The target was an ABM domain-containing protein from Pseudomonadota.

Target sequence: MTAMNVVHMRVKPGKEDDYVRLHQEMDIRSMPGGRNFWLIRSGERSFVVVGEWDSLEAMANARPAMVANLDKLRPLLEDLGGGRGLTEPWSGEVSLHVKP

Starting antibody Fv, numbered sequentially along each chain: VH: QVQLQESGPGLVKPSETLSLTCTVSGGSISSKDLLWGWIRQPPGKGLEWIGSIKDGEKTDYNPSLKSRVTISVDTSKNQFSLKMNSMTAADTAVYYCARSGDPKKKKKKKVDRNYFDYWGQGTLVTVSS VL: QSALTQPPSVSGAPGQRVAISCTGSSAKVGAGSAVHWYQQLPRTAPKLLIYGIKHRPSGVPDRFSGSQSGTSASLVITGLQPEDEADYFCQSLAGLENVVVFGTGTKVTVL

Here is the predicted structure of the unmutated complex.
Amino acid sequence: MTAMNVVHMRVKPGKEDDYVRLHQEMDIRSMPGGRNFWLIRSGERSFVVVGEWDSLEAMANARPAMVANLDKLRPLLEDLGGGRGLTEPWSGEVSLHVKP
Amino acid sequence: QVQLQESGPGLVKPSETLSLTCTVSGGSISSKDLLWGWIRQPPGKGLEWIGSIKDGEKTDYNPSLKSRVTISVDTSKNQFSLKMNSMTAADTAVYYCARSGDPKKKKKKKVDRNYFDYWGQGTLVTVSS
Amino acid sequence: QSALTQPPSVSGAPGQRVAISCTGSSAKVGAGSAVHWYQQLPRTAPKLLIYGIKHRPSGVPDRFSGSQSGTSASLVITGLQPEDEADYFCQSLAGLENVVVFGTGTKVTVL
């Protein structure tokens, strides 16, 4: 069953271009079970990464690679506050997919 | 084959520092990609992860304990250790050392390693005046 | 913050099926991470029972099975036996910070 993860991050002032560049350089295709990945710019310094995976297990198995990539980004990230740290993630299995 | 054994004092006075050592046999503390962790359990309560160390240097700590916890490795003795400052009665618990799953025993697929497949017997630490 | 919720207890007669739920309280806990399970017999250390959602270590009988959907996981024991009376804990990670979180624990009683 298709799974997805969504990760909100806020970038330090002036680091937005570096953040996007690091994403462009990442080898996303080296994550087995990954299908599509998107980087959404949701505000001046606000970004959302969306990943689509073959399954929840595939996503879980890819976590070491995802964290290794995130480690490259951490120096560019601002604390989200309220005890959230540098990232705010959501994930789960797709319960409904409506195709046009 | 891997065995872990905790050692250290069973009684600690309030405000003092707990120092525990985990001795590893049947394996090497220096093995790459293994996590070596400390977990505690207050009597009759659940499990609480304290922290882990990877590759002898990379530590992760429970955020609620991070300010008073240090985990370190002594490769010459094949040991890793826990120091916890400013002990209180709330810190009375059984303390376990543990090791993560061995990635070399997995098929070709990688798996999340943040689980513990070898545990010490545990040592009770009581904080009392 | 303990964010993996389990029922405090479940019970069954020998030969029956019991299920233990493990539910994340937020998207940060159990989300995108495999859930693992431990068995703890009285006065002993926890023992790994299921890892990576559904995989059994060598020596764990196939009457133990795991599954996961979203931030909710389940451990099922079929053919319940007296030696299965123990505490069971789920475990996962919080967010992308490599912070280990255990479930609140479930006591299984064999009637």

All structures and effects described here came from a prediction model, and real binding may differ.

## Round 1: light A34L

Light A34, in CDR-L1, only grazed the target's helical A60. On a first look, A34L was predicted to hurt binding. The model could not place the variant reliably, leaving no contacts to interpret, though leucine may have been too bulky here.

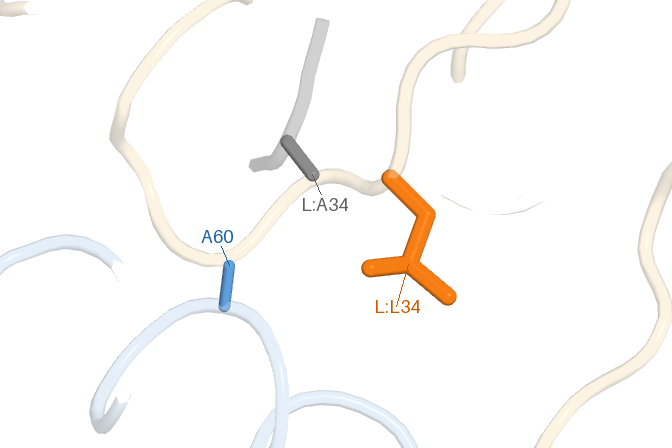
Light A34L beside target A60, with the old side chain in gray, the new one in orange and the target in blue. Only one of the repeated predictions is pictured each time, with dashes for its possible hydrogen bonds; the discussion ignores those that don't recur across predictions.

## Round 2: light G32W and N98Q

Light G32 made a backbone hydrogen bond to the target's strand residue S91, while light N98, in CDR-L3, brushed target R63 and V67. In the model, the pair appeared to compromise binding. No trustworthy pose emerged. Tryptophan could have crowded the close backbone approach to S91, but the two substitutions were not separated.

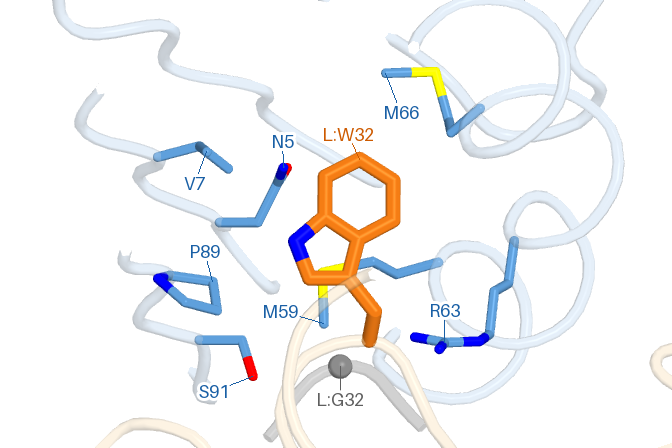
Light G32W amid target N5, V7, M59, R63, M66, P89 and S91.

## Round 3: heavy V111H

Heavy V111, in CDR-H3, lay at the fringe of target N61 and P64. V111H was predicted to leave complex formation essentially unaffected. Histidine settled against N61, a contact that apparently added little, and the starting design was kept.

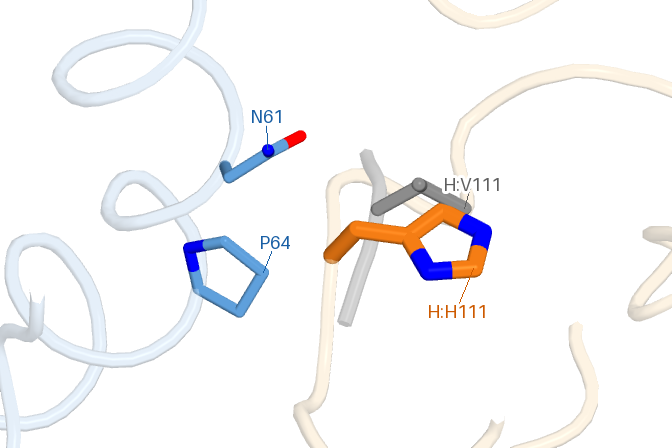
Heavy V111H near target N61 and P64.

## Round 4: light I53V

Light I53, in CDR-L2, rested against target E57. In predicted binding, I53V made the binder far inferior to the best design so far. Its pose was uncertain. Valine is only one carbon smaller, so isoleucine's exact shape may have mattered, perhaps in supporting light K54 and H55, which also engaged E57.

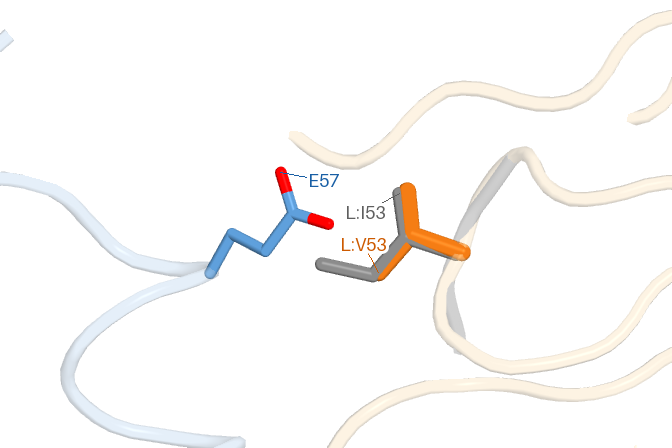
Light I53V by target E57, with the variant laid onto the earlier pose.

## Round 5: light G32L and S33P

These substitutions replaced light G32, the backbone partner of target S91, and light S33, which skimmed target A60 and R63. With both, modelled binding weakened sharply. Again no dependable pose was found. Leucine adds bulk, while proline restricts the backbone and removes an amide hydrogen, so either could have disturbed CDR-L1.

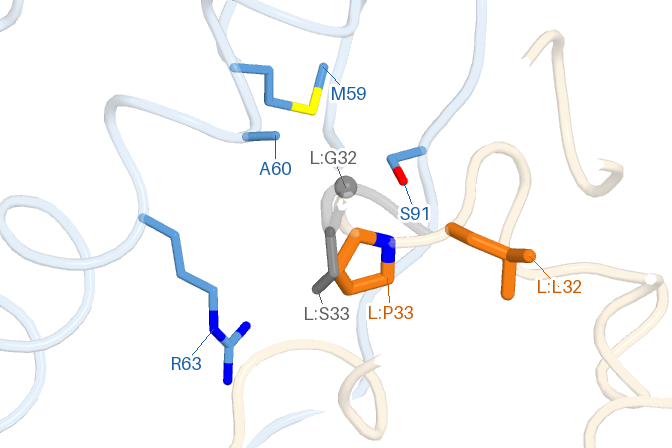
Light G32L and S33P near target M59, A60, R63 and S91, with the variant laid onto the earlier pose.

## Round 6: light G32A

This substitution added a methyl group to the light-chain glycine bonded to target S91. Under G32A, predicted affinity went up, and the variant became the best design so far. Alanine kept the backbone bond and leaned on target M59. Next door, light A31 gained a backbone hydrogen bond to target R63 and contact with P89. A methyl probably filled a small hydrophobic space without displacing the loop.

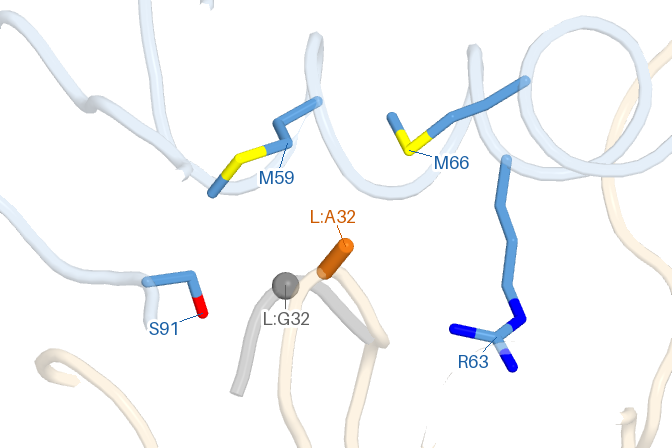
Light G32A among target M59, R63, M66 and S91.

## Round 7: light I53L and G95A

Light I53 lay against target E57, and light G95, in CDR-L3, hydrogen-bonded through its backbone to target R63. Together, the substitutions seemed to hurt predicted binding badly. The model gave no credible pose. Leucine might have lacked the shape needed at light 53, as valine seemingly had, or alanine might have strained a turn that required glycine.

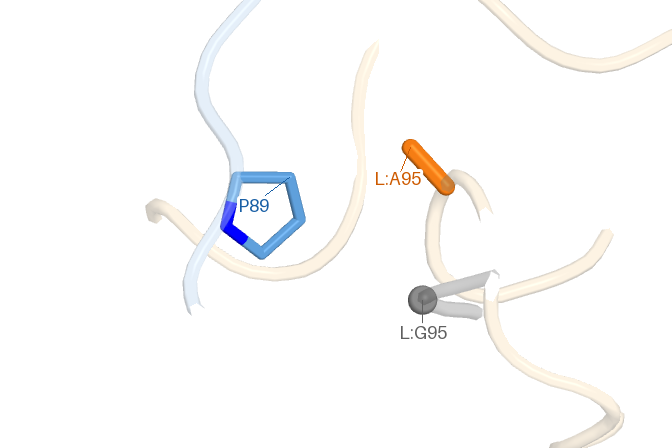
Light G95A near target P89.

## Round 8: light A27G

Light A27, in CDR-L1, sat against the target's strand residue W90. According to the model, A27G appeared to compromise binding. Glycine barely reached W90 and P89. Light K28 lost its contact with target P89 and light A31 its bond to R63, although light N98 gained one to R63. Removing the methyl likely cost hydrophobic contact and loosened the loop.

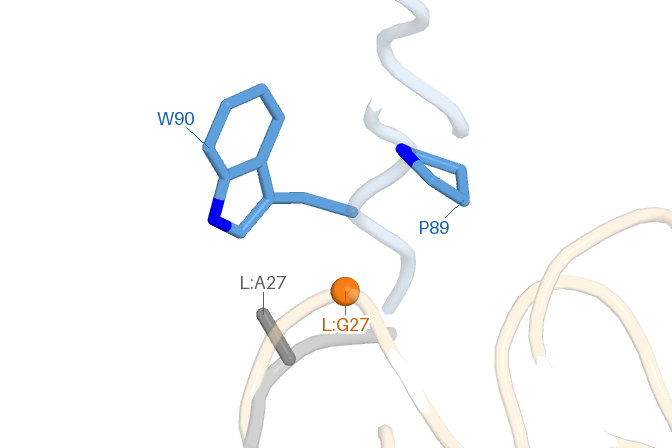
Light A27G beside target P89 and W90.

## Round 9: light L96F

Light L96, in CDR-L3, contacted target V7, L70 and P89, and its backbone hydrogen-bonded to R74. L96F was computed to favor complex formation and joined light A32 in the best design so far. Phenylalanine retained those interactions and also lay against target R63. Its broad ring probably filled this largely hydrophobic space between helix and strands more completely.

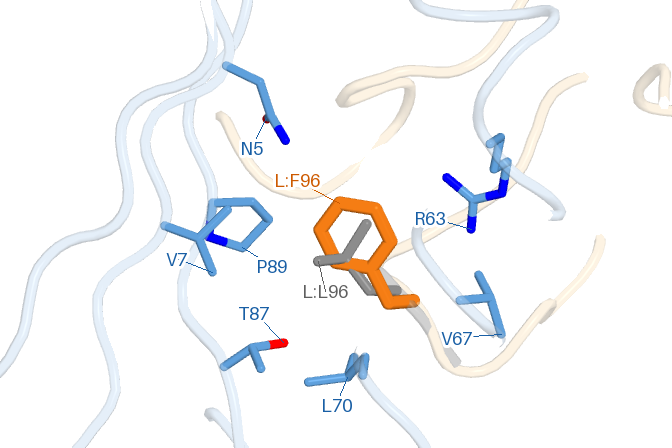
Light L96F surrounded by target N5, V7, R63, V67, L70, T87 and P89.

## Round 10: heavy D112N and light S33T

Heavy D112 formed a salt bridge with target R63 and rested on P64, while light S33 had only glancing contact with A60 and R63. The pair presumably left the binder inferior to the best design so far in modelled binding. Asparagine merely brushed target A60, N61 and P64, and threonine pressed against R63. Losing the charge pair was a plausible cause, though threonine may have contributed.

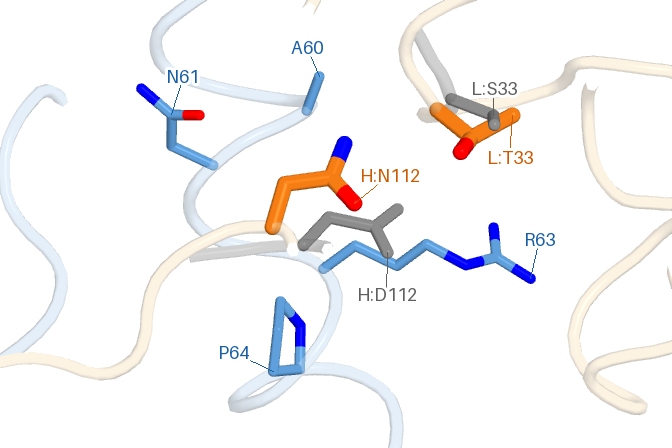
Heavy D112N and light S33T near target A60, N61, R63 and P64.

## Round 11: light A32H

Light A32 touched target M59 and held the backbone bond to S91. With A32H, predicted binding weakened. Yet histidine kept that bond, added one to target N5, and contacted M59, M66 and P89. Light F96 also reached target M66 and light N98 bonded to R63, but light A31 lost its hold on R63 and P89. The larger, polar ring may have shifted the loop or been costly to bury. More contacts did not make a better design.

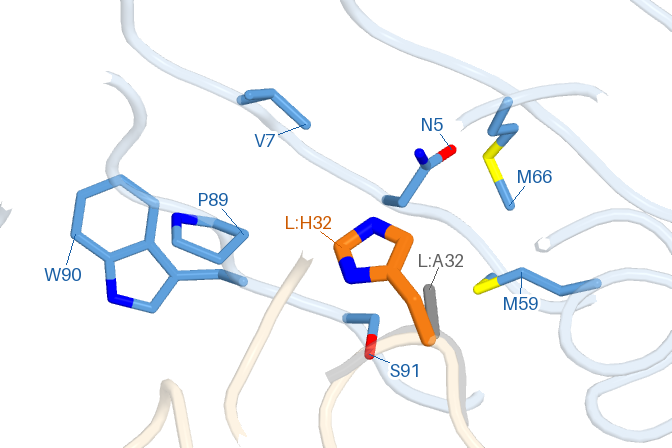
Light A32H among target N5, V7, M59, M66, P89, W90 and S91.

## Round 12: heavy V111M and light K28D

Heavy V111 now rested on target N61, and light K28 contacted P89 and hydrogen-bonded to the backbone of R84. Under these substitutions, computed affinity went down. Methionine scarcely touched N61, and aspartate had no stable partner. Light A32 reached target M66 but lost its S91 bond, while light G30 and E97 gained backbone bonds to S91 and R63, respectively. A short acid probably could not replace lysine's reach or hydrogen-bond donor, though neither substitution was tested alone.

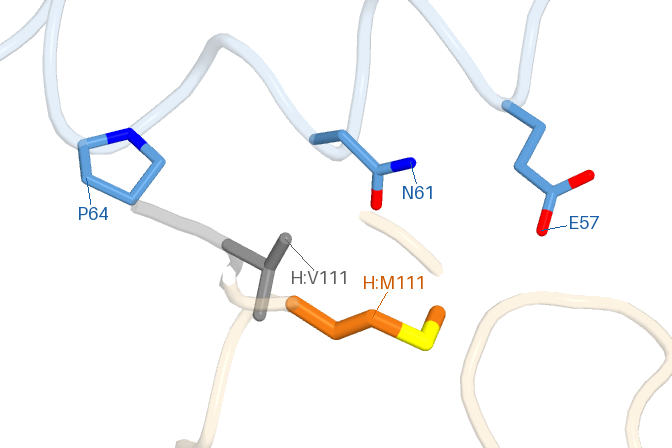
Heavy V111M near target E57, N61 and P64.

## Round 13: heavy K110R and light A27L

Heavy K110, in CDR-H3, skirted target N61 and P64, while light A27 lay on W90. In the prediction, the pair seemed to hurt binding severely. Neither new residue held a lasting contact. Light K28 and A32 lost their bonds to target R84 and S91, and light I53 left E57. These light-chain losses suggested that leucine had pushed CDR-L1 away, although arginine could not be ruled out.

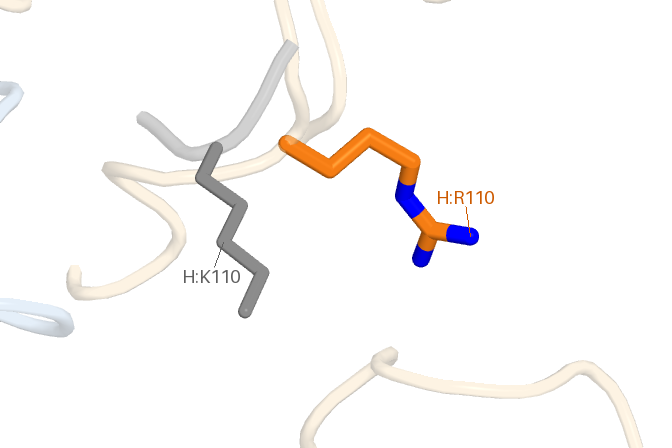
Heavy K110R, with the old binder laid onto the new pose and no target residue close enough to draw.

## Round 14: light N98Q

Light N98 still sat at the edge of target R63 and V67. By the model's account, N98Q alone appeared neutral, and it was not kept. Glutamine made the same faint contacts. This pointed to light G32W as the likelier problem in round 2, although the background had since changed.

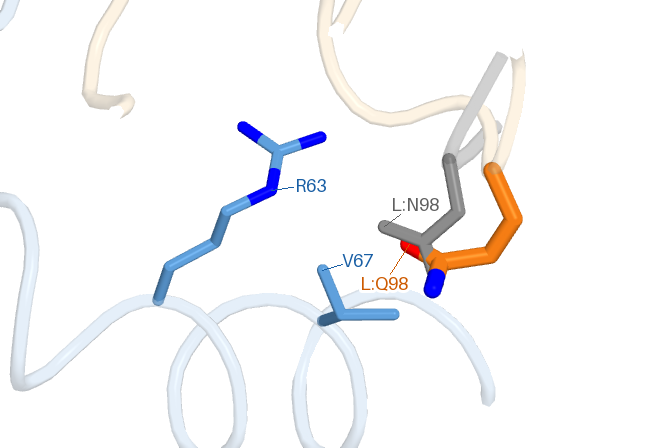
Light N98Q beside target R63 and V67.

## Round 15: heavy K110Y and light E97D

Heavy K110 was barely in touch with target N61 and P64, as was light E97, in CDR-L3, with R74 and T87. The pair was predicted to favor complex formation, and both entered the best design so far. Tyrosine only grazed N61, whereas aspartate's backbone hydrogen-bonded to target R63. Light S33 and N98 also bonded to R63 as light A31 let go, and light F96 reached M66. Tighter organization around R63 may have explained the gain, but neither substitution could be credited alone.

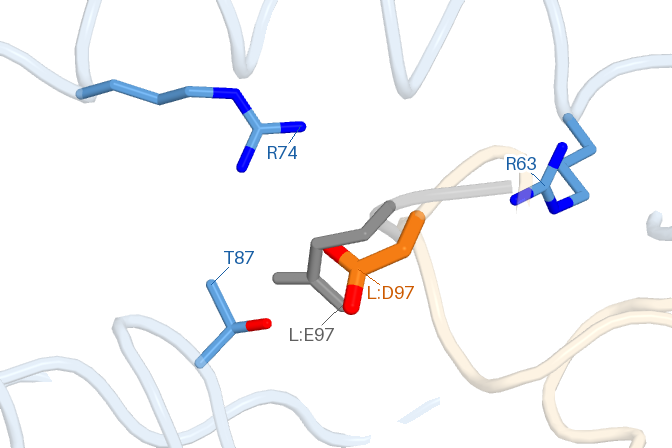
Light E97D near target R63, R74 and T87.

## Round 16: heavy V111K and light G30F

Heavy V111 made marginal contact with target N61 and P64, and light G30, in CDR-L1, with S91. In expected binding, the pair left the binder inferior to the best design so far. Lysine lay on N61 with a backbone hydrogen bond, phenylalanine made a backbone bond to S91, and light A32 reached target M66. However, light S33 lost its bond to target R63 and light F96 its contact with M66. Those losses may have outweighed the gains.

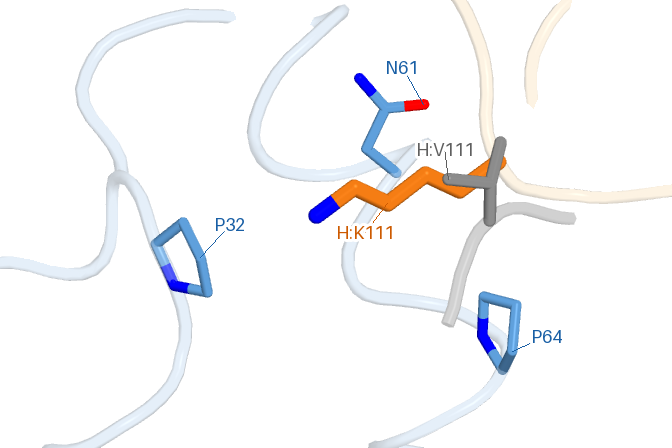
Heavy V111K near target P32, N61 and P64.

## What the predictions favored

The best design overall came from round 15 and carried light G32A, L96F and E97D with heavy K110Y. Its predicted binding was far better than the starting design's, with moderate confidence in the interface.

Final sequence: VH: QVQLQESGPGLVKPSETLSLTCTVSGGSISSKDLLWGWIRQPPGKGLEWIGSIKDGEKTDYNPSLKSRVTISVDTSKNQFSLKMNSMTAADTAVYYCARSGDPKKKKKKYVDRNYFDYWGQGTLVTVSS VL: QSALTQPPSVSGAPGQRVAISCTGSSAKVGAASAVHWYQQLPRTAPKLLIYGIKHRPSGVPDRFSGSQSGTSASLVITGLQPEDEADYFCQSLAGFDNVVVFGTGTKVTVL

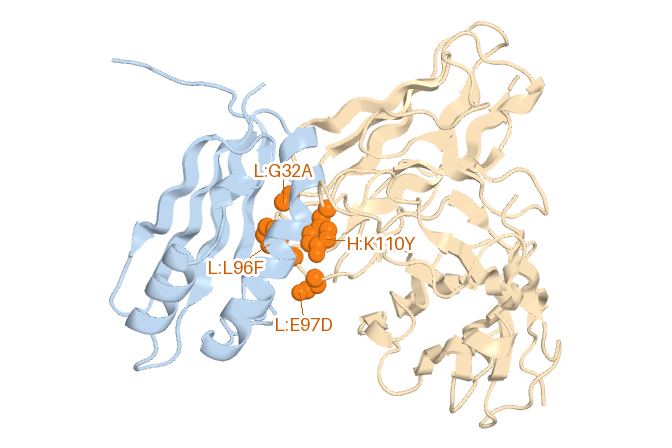
The final complex, with the target pale blue, the binder pale orange and the side chains that differ from the start as orange spheres.

The predictions favored an interface carried mainly by the light chain, with side chains sized to their spaces. An aromatic ring at light 96 suited the hydrophobic patch of target V7, M66, V67, L70 and P89. Alanine did best at light 27, against target W90, and at light 32, against M59 with its backbone bonded to S91.

Target R63 was the polar hub, forming a salt bridge with heavy D112 and hydrogen bonds with light S33, light N98 and the backbones of light G95 and D97. Target E57 was met by isoleucine at light 53, a positive charge at light 54 and a hydrogen bond from light H55. In the framework, light Q68 and S69 engaged target L56 and E93. Heavy 110 and 111 remained peripheral.

The predictions argued against bulk at light 32 or 34, glycine at light 27, and even a conservative replacement of light I53. Less certainly, since they came from paired substitutions, they also disfavored enlarging light A27, G30 or G95, putting proline at light 33, reversing the charge of light K28, and neutralizing heavy D112.